Substitutions in a helical minibinder against holo-[acyl-carrier-protein] synthase

The target was holo-[acyl-carrier-protein] synthase from Lysinibacillus, the enzyme that attaches phosphopantetheine to acyl carrier protein. Its site was a largely helical surface, with a hydrophobic patch bordered by charged and polar side chains.

Target sequence: MIIGLGFDLIDLTRITQLLERNNSGLEKLFFTDLEREQFEKIKNMKRRIEWVAGRIAAKEAFVKAIGTGFAKNVGFQEIEIISNPLGKPEVKYLKPIELIFPAYHNVEFFLTITHSQLSAGAVVVIQGIPTIKE

Starting binder, 71 residues: GLSEEEIEELFDIMDKLFDKLGNKFEEMKAEAKKLEGKSGEAFKEKVRDFATRSFRAVMALDSFIQELKNQ

Structure prediction before any mutation:
Amino acid sequence: MIIGLGFDLIDLTRITQLLERNNSGLEKLFFTDLEREQFEKIKNMKRRIEWVAGRIAAKEAFVKAIGTGFAKNVGFQEIEIISNPLGKPEVKYLKPIELIFPAYHNVEFFLTITHSQLSAGAVVVIQGIPTIKE
Amino acid sequence: GLSEEEIEELFDIMDKLFDKLGNKFEEMKAEAKKLEGKSGEAFKEKVRDFATRSFRAVMALDSFIQELKNQ
């Protein structure tokens, strides 16, 4: 069953300004080490802007989908979004799932990221099966 | 409102803060890797929380400076 849904939009103009000012603090604070490794391979500035904005929107959408906000169990360093070999971004929660969904099993995350000239948007859907019998 | 030069100065201050917080996070992360056991894991959690709170704080500052720019 669907147990969570989140959506977020990020302004590309704002991200463009941050990246053009050569601000490495953004990537250090926001990305996991593995995400930074993927980001470092991207040389084109437009794609770098889209990558950063998309990941911010996706992690914000993930937090909204679980409904807890930025508590100690859920922060940007516990949410990891890596492109698979086909280039599709996939989201992982890096801590035990029972910390956020103790009443469910087979919890799955579905992520989509899209861009326009002005925005990056993301939707997260969370699916799970109740563990407790009626 | 504020001149373009004053707004640029505020963004320069924000950039320096981003860099300092990013560097501090990397230092704390490196120190956390040296620690073992339950106290080490507790410190690693605080280090990750620092990163998230720091990022949100600087993004809020960016939003505030953008508001001042548009006055």
């Amino acid at each position: 069953m669907i147990i969570g849904l989140g959506f977020d939009l990020i302004d590309l103009t704002r991200i463009t300004q941050l990246l053009e000012r050569n601000n490495s603090g953004l990537e250090k604070l926001f990305f996991t080490d593995l995400e930074r490794e993927q980001f470092e391979k991207i040389k084109n500035m437009k794609r770098r802007i889209e990558w950063v904005a998309g990941r911010i929107a996706a992690k914000e959408a993930f937090v909204k989908a679980i409904g807890t906000g930025f508590a100690k169990n859920v922060g940007f360093q516990e949410i990891e979004i890596i492109s698979n070999p086909l280039g599709k971004p996939e989201v992982k929660y890096l801590k035990p799932i029972e910390l956020i969904f103790p009443a469910y099993h087979n919890v799955e995350f579905f992520l989509t990221i899209t861009h326009s000239q002005l925005s990056a948007g993301a939707v997260v859907v969370i699916q799970g099966i109740p563990t407790i019998k009626e | 409102g504020l001149s373009e030069e004053e707004i640029e100065e505020l963004f320069d201050i924000m950039d320096k803060l981003f860099d300092k917080l990013g560097n501090k996070f990397e230092e704390m992360k490196a120190e956390a890797k040296k620690l073992e056991g339950k106290s080490g894991e507790a410190f690693k959690e605080k280090v990750r929380d620092f990163a998230t709170r720091s990022f949100r704080a600087v993004m809020a500052l960016d939003s505030f400076i953008q508001e001042l720019k548009n006055q």

The binder laid two helices across the site, where the target's Leu18, Leu26, Leu29, Phe30, Ile56, Phe70 and Phe76 formed the patch. All structures and outcomes here were model predictions, and none was tested by experiment. Each mutant was compared with the parent sequence, meaning the best design at that point, and every substitution was made in the binder.

1. p.Arg48Ser was predicted to be strongly beneficial. On the second helix, Arg48 had rested against the target's Gln77 and formed a salt bridge with its Glu78, but also lay near its Lys95. Serine hydrogen-bonded to Glu78 without that crowding of positive charges. This relief may have outweighed the lost salt bridges, which included those from binder Glu45 and Arg56 to target Lys95 and Glu60, respectively. The mutant became the parent sequence.

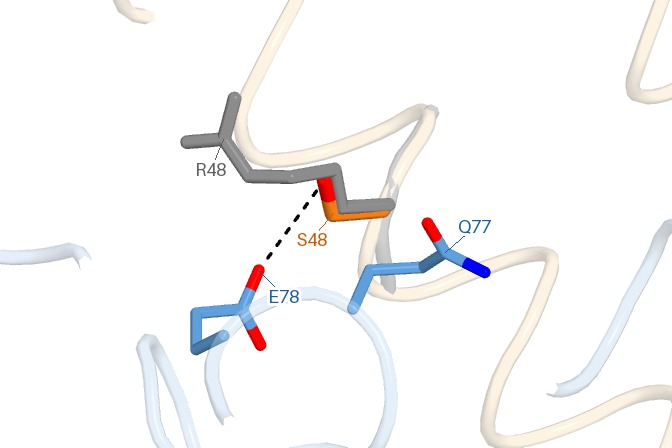
The p.Arg48Ser substitution beside target Gln77 and Glu78, with the old side chain gray, the new one orange and target residues blue. Here and below, any dashes link polar atoms that lie close in one sampled model; the description keeps to bonds found in a majority of the models.

2. Together, p.Glu8Ser and p.Ala51Leu were predicted to be strongly deleterious. Glu8, on the first helix, had paired with target Arg21, while Ala51, on the second, had sat against target Leu29. The mutant could not be placed reliably on the target. Lost charge pairing or excess bulk beside Leu29 could each have contributed.

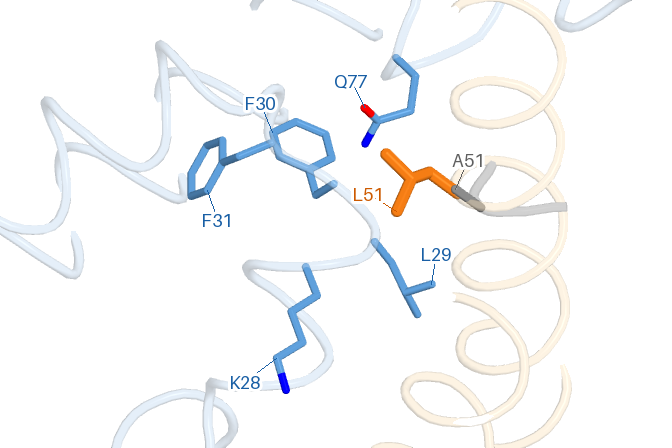
The p.Ala51Leu substitution, overlaid on the parent's pose, with target Lys28, Leu29, Phe30, Phe31 and Gln77.

3. p.Phe18Tyr was predicted to be neutral and was not retained. This first-helix ring still lay against the target's Gly25, Leu26 and Leu29, and now also reached its Asn23. There seemed to be room for a hydroxyl, but little reward for it.

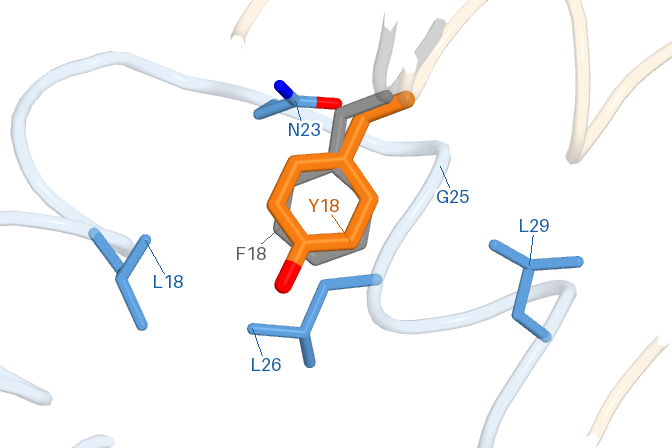
The p.Phe18Tyr substitution among target Leu18, Asn23, Gly25, Leu26 and Leu29.

4. A mutant carrying p.Asp12Glu, p.Lys29Met and p.Gln66Arg was predicted to bind about as well as the parent sequence, which stayed in place. Positions 12 and 29 lost their salt bridges to target Arg21 and Asp33, respectively. Arg66 kept the hydrogen bond to target Gln17 and leaned on both that residue and target Arg14, at the price of adjacent positive charges. Binder Glu26 gained a salt bridge to target Lys28, so gains and losses may have cancelled.

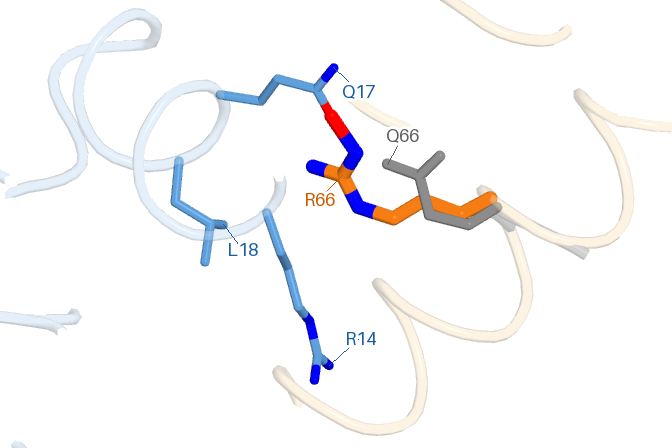
The p.Gln66Arg substitution near target Arg14, Gln17 and Leu18.

5. The pair p.Ser63Asp and p.Gln66Asn was predicted to be beneficial. Near the end of the second helix, Asp63 turned a hydrogen bond with target Arg14 into a salt bridge, while the shorter Asn66 gave up the hydrogen bond to target Gln17 and only grazed it. A second carboxylate beside binder Asp62 plausibly suited the arginine, although neither substitution was tried alone. Both entered the parent sequence.

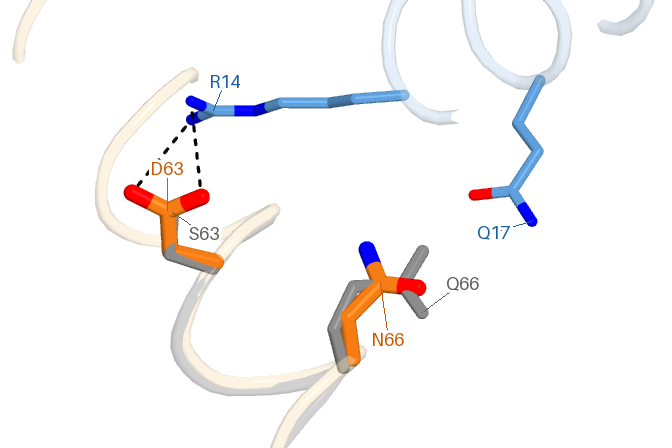
The p.Ser63Asp and p.Gln66Asn substitutions with target Arg14 and Gln17.

6. With p.Asn23Asp, the design was predicted to bind worse. The hydrogen bond from this first-helix position to target Lys28 became a salt bridge, so the contacts did not explain the decline. An exposed ion pair need not repay the cost of displacing water from its charges.

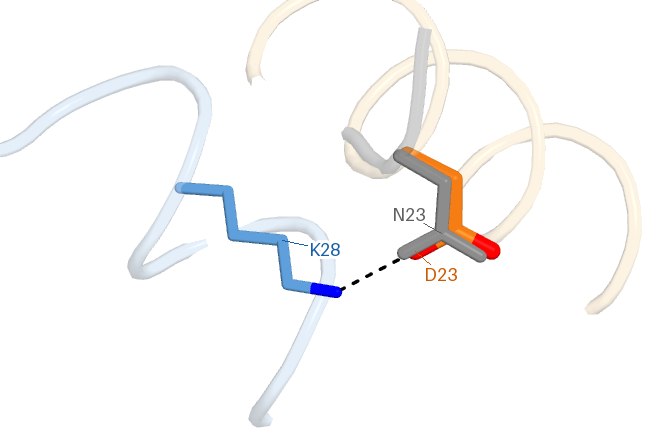
The p.Asn23Asp substitution facing target Lys28.

7. Combining p.Met14Arg and p.Phe64Lys was predicted to be strongly deleterious. Met14, on the first helix, had only brushed target Leu18, and Phe64, on the second, had made no lasting contact with the target. No dependable binding pose emerged. Replacing hydrophobic side chains with charges might have disturbed the binder's own packing, but the two effects could not be separated.

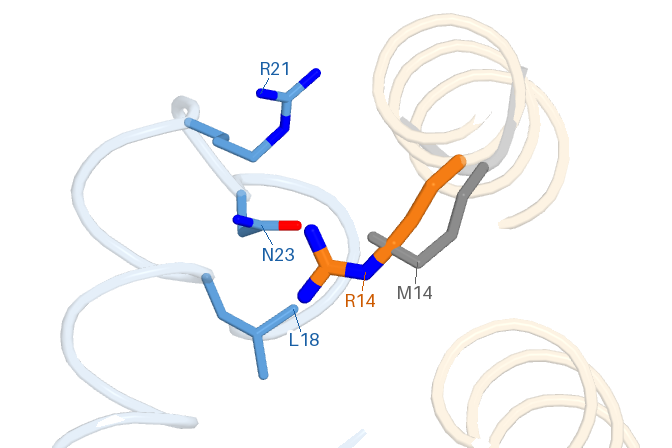
The p.Met14Arg substitution, overlaid on the parent's pose, near target Leu18, Arg21 and Asn23.

8. p.Met59Asp was predicted to bind far worse. From the second helix, Met59 had lain against the target's Arg14 and Leu18 and shared a backbone-mediated hydrogen bond with Arg14. The mutant's position on the target became uncertain. Despite the nearby positive charge, a short carboxylate was probably a poor replacement for a long nonpolar chain beside a leucine.

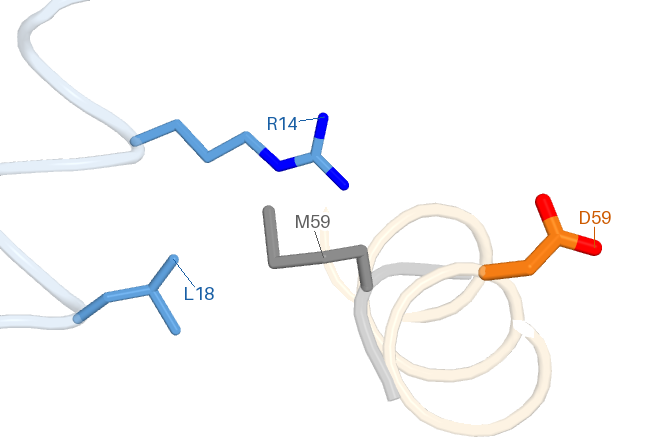
The p.Met59Asp substitution, overlaid on the parent's pose, with target Arg14 and Leu18.

9. p.Lys29Glu with p.Glu45Met was predicted to be deleterious. Position 29 went from pairing with target Asp33 to facing it with a like charge. Position 45 traded a salt bridge to target Lys72 for contact with the target's Glu78 and Lys95. New salt bridges from binder Glu26 and Arg56 apparently did not compensate. Since methionine at 29 had been tolerated in mutant 4, repulsion was a likelier problem there than simple loss of the lysine.

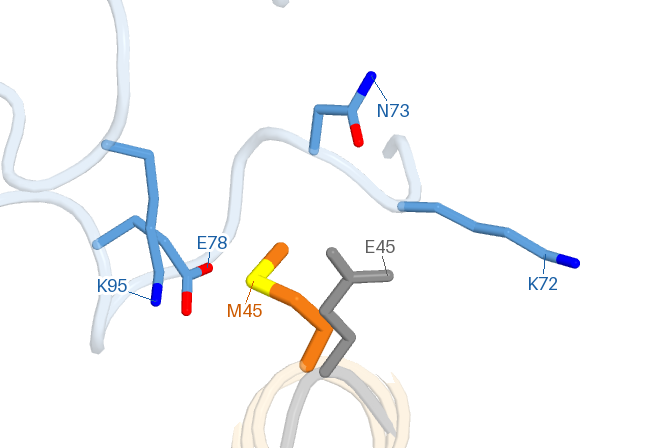
The p.Glu45Met substitution among target Lys72, Asn73, Glu78 and Lys95.

10. For p.Phe25Met, the prediction was worse binding. The first-helix phenylalanine had spanned the target's Lys28, Leu29 and Gln77, whereas methionine reached only Leu29. Binder Leu21 picked up contact with Leu29, and binder Ser48 and Ala51 with Gln77, but these seemed not to replace the broad, flat ring.

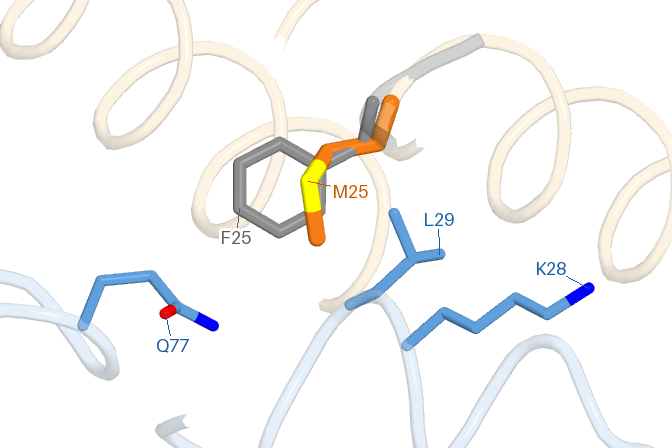
The p.Phe25Met substitution with target Lys28, Leu29 and Gln77.

11. p.Gly22His was predicted to be strongly deleterious. Glycine had just skimmed the target's Gly25, Lys28 and Leu29. Histidine pressed against them, and binder Asn23 lost its hydrogen bond to Lys28. The first helix probably approached too closely here to admit a ring without shifting.

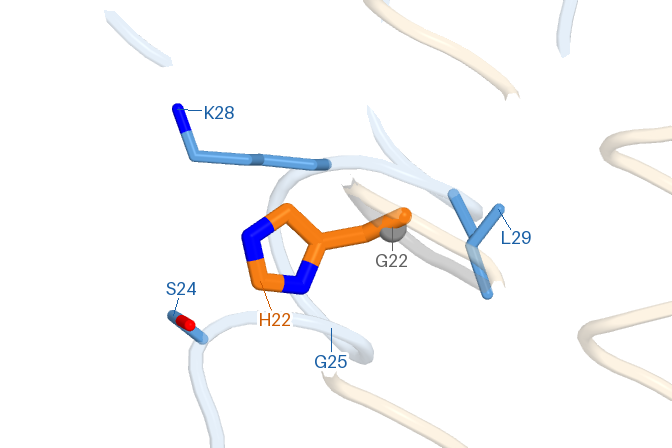
The p.Gly22His substitution beside target Ser24, Gly25, Lys28 and Leu29.

12. The set p.Asp15Trp, p.Gly22Gln and p.Ala51Phe was predicted to bind much worse. Asp15 had formed a salt bridge with target Arg21, and Gly22 and Ala51 had both lain by target Leu29. The model found no convincing arrangement of the complex. No single cause was isolated, though crowding at positions 22 and 51 would agree with mutants 11 and 2.

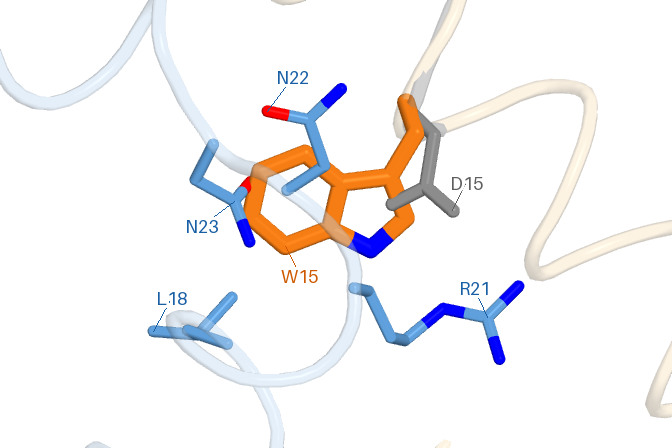
The p.Asp15Trp substitution, overlaid on the parent's pose, near target Leu18, Arg21, Asn22 and Asn23.

13. p.Phe25Ile was predicted to be strongly deleterious. Like methionine, isoleucine kept target Leu29 but lost target Lys28 and Gln77. New contacts elsewhere, including a hydrogen bond from binder Lys29 to Gln77, did not rescue it. Hydrophobicity alone thus seemed insufficient, and isoleucine's shorter, beta-branched shape may explain why it fared worse than methionine.

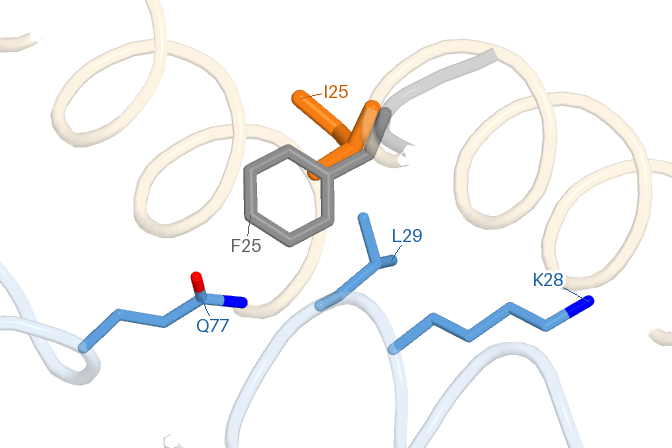
The p.Phe25Ile substitution with target Lys28, Leu29 and Gln77.

14. Introducing p.Ser48Leu and p.Met59Leu was predicted to weaken binding greatly. Leucine could not supply Ser48's side-chain hydrogen bond to target Glu78, and at position 59 it replaced a flexible chain against target Arg14 and Leu18 with a shorter, branched one. The complex could not be modelled reliably, and either change might have been responsible.

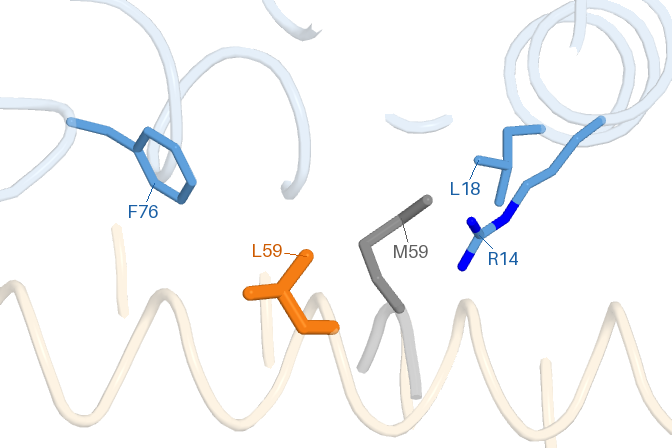
The p.Met59Leu substitution, overlaid on the parent's pose, with target Arg14, Leu18 and Phe76.

15. p.Phe11Leu was predicted to be neutral, leaving the parent sequence unchanged. Leucine rested against target Arg21 as phenylalanine had, suggesting that this first-helix position did not need an aromatic ring.

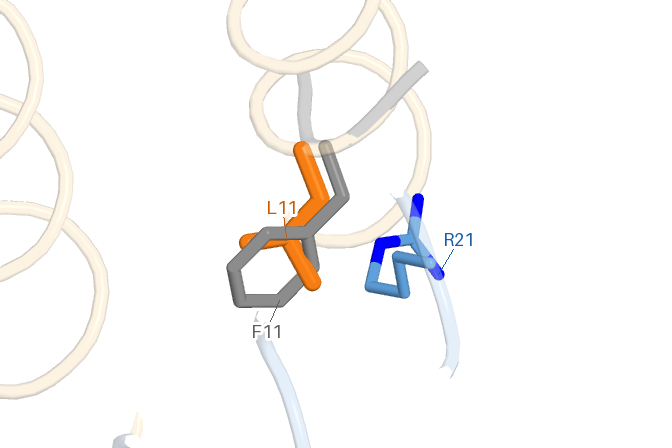
The p.Phe11Leu substitution against target Arg21.

16. Jointly, p.Phe25Glu, p.Lys33His and p.Phe55Tyr were predicted to bind far worse. Phe25 had covered target Leu29 and its neighbours, while Lys33 had made only slight contact with target Asp33. Phe55, on the second helix, had nestled among the target's Leu26, Leu29, Phe30, Ile56 and Phe76. No trustworthy pose was obtained. Burying a hydroxyl there could have been costly, but losing the Phe25 ring might have sufficed.

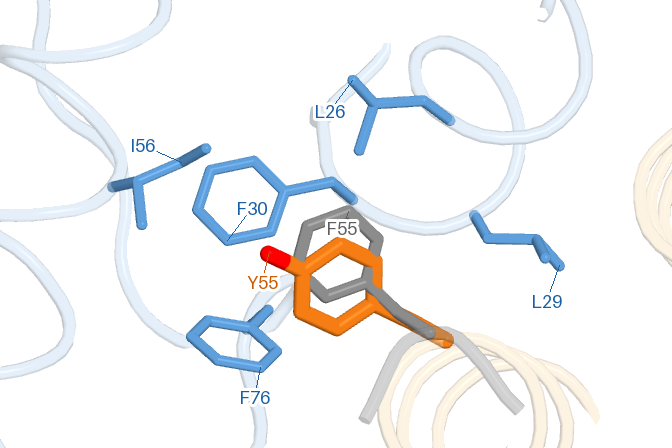
The p.Phe55Tyr substitution among target Leu26, Leu29, Phe30, Ile56 and Phe76.

17. The combination of p.Met14Arg, p.Glu31Ile and p.Ser39Ala was predicted to be beneficial. Where Met14 had brushed target Leu18, the new arginine lay against it and hydrogen-bonded to target Gln17, despite approaching target Arg21. Binder Phe11 shifted from Arg21 to Gln17, binder Asp15 settled against target Asn23, and binder Phe18 reached Leu18. Positions 31 and 39 had no lasting target contact before or after, but could have acted through the fold, so credit remained shared. The result suggested that p.Phe64Lys had been the main liability in mutant 7. All three substitutions were kept.

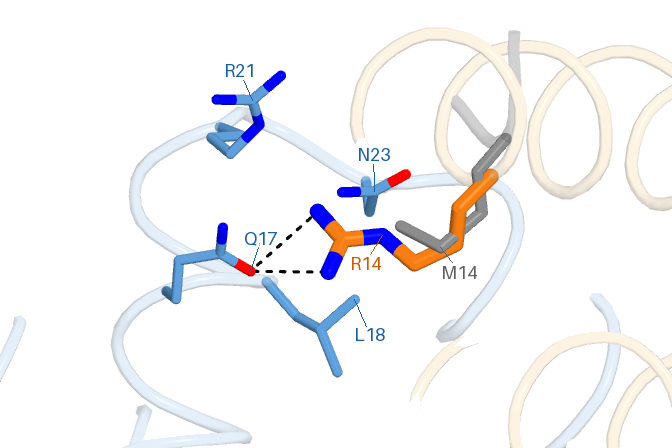
The p.Met14Arg substitution with target Gln17, Leu18, Arg21 and Asn23.

Mutant 17 was the best design overall, carrying p.Met14Arg, p.Glu31Ile, p.Ser39Ala, p.Arg48Ser, p.Ser63Asp and p.Gln66Asn. It was predicted to bind far better than the starting binder, with a confidently modelled interface.

Final binder: GLSEEEIEELFDIRDKLFDKLGNKFEEMKAIAKKLEGKAGEAFKEKVSDFATRSFRAVMALDDFINELKNQ

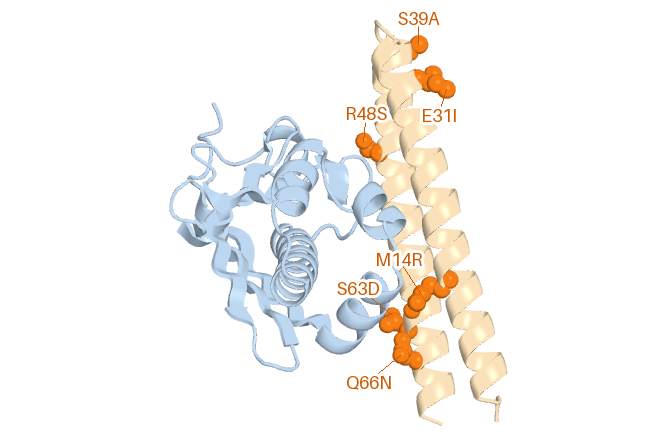
The whole final complex, with the target pale blue, the binder pale orange and side chains that differ from the start as orange spheres.

Overall, the predictions favored close-fitting cover for the target's hydrophobic patch. In the binder, that meant an aromatic ring at 18, phenylalanine at 25 across target Leu29, and methionine at 59 against target Arg14 and Leu18. Phe55 filled the centre of the patch, with Thr52 and Arg56 against target Phe70 and Phe76, although these three were never varied alone. Small residues were favored at binder position 22 and, less certainly, at 51.

Around the rim, the predictions favored serine at binder position 48 beside target Glu78, and a neutral asparagine at 23 beside target Lys28. The best design also presented Asp62 and Asp63 to target Arg14, Glu8, Asp12 and Asp15 to target Arg21, Lys29 and Lys33 to target Asp33, and an arginine at 14 to target Gln17. The changes to avoid were bulk where the helices approached the target closely, loss of the ring at 25, a carboxylate at 59 and, on evidence from combined substitutions only, an acid at 29 or lysine at 64. A new salt bridge did not by itself ensure better predicted binding.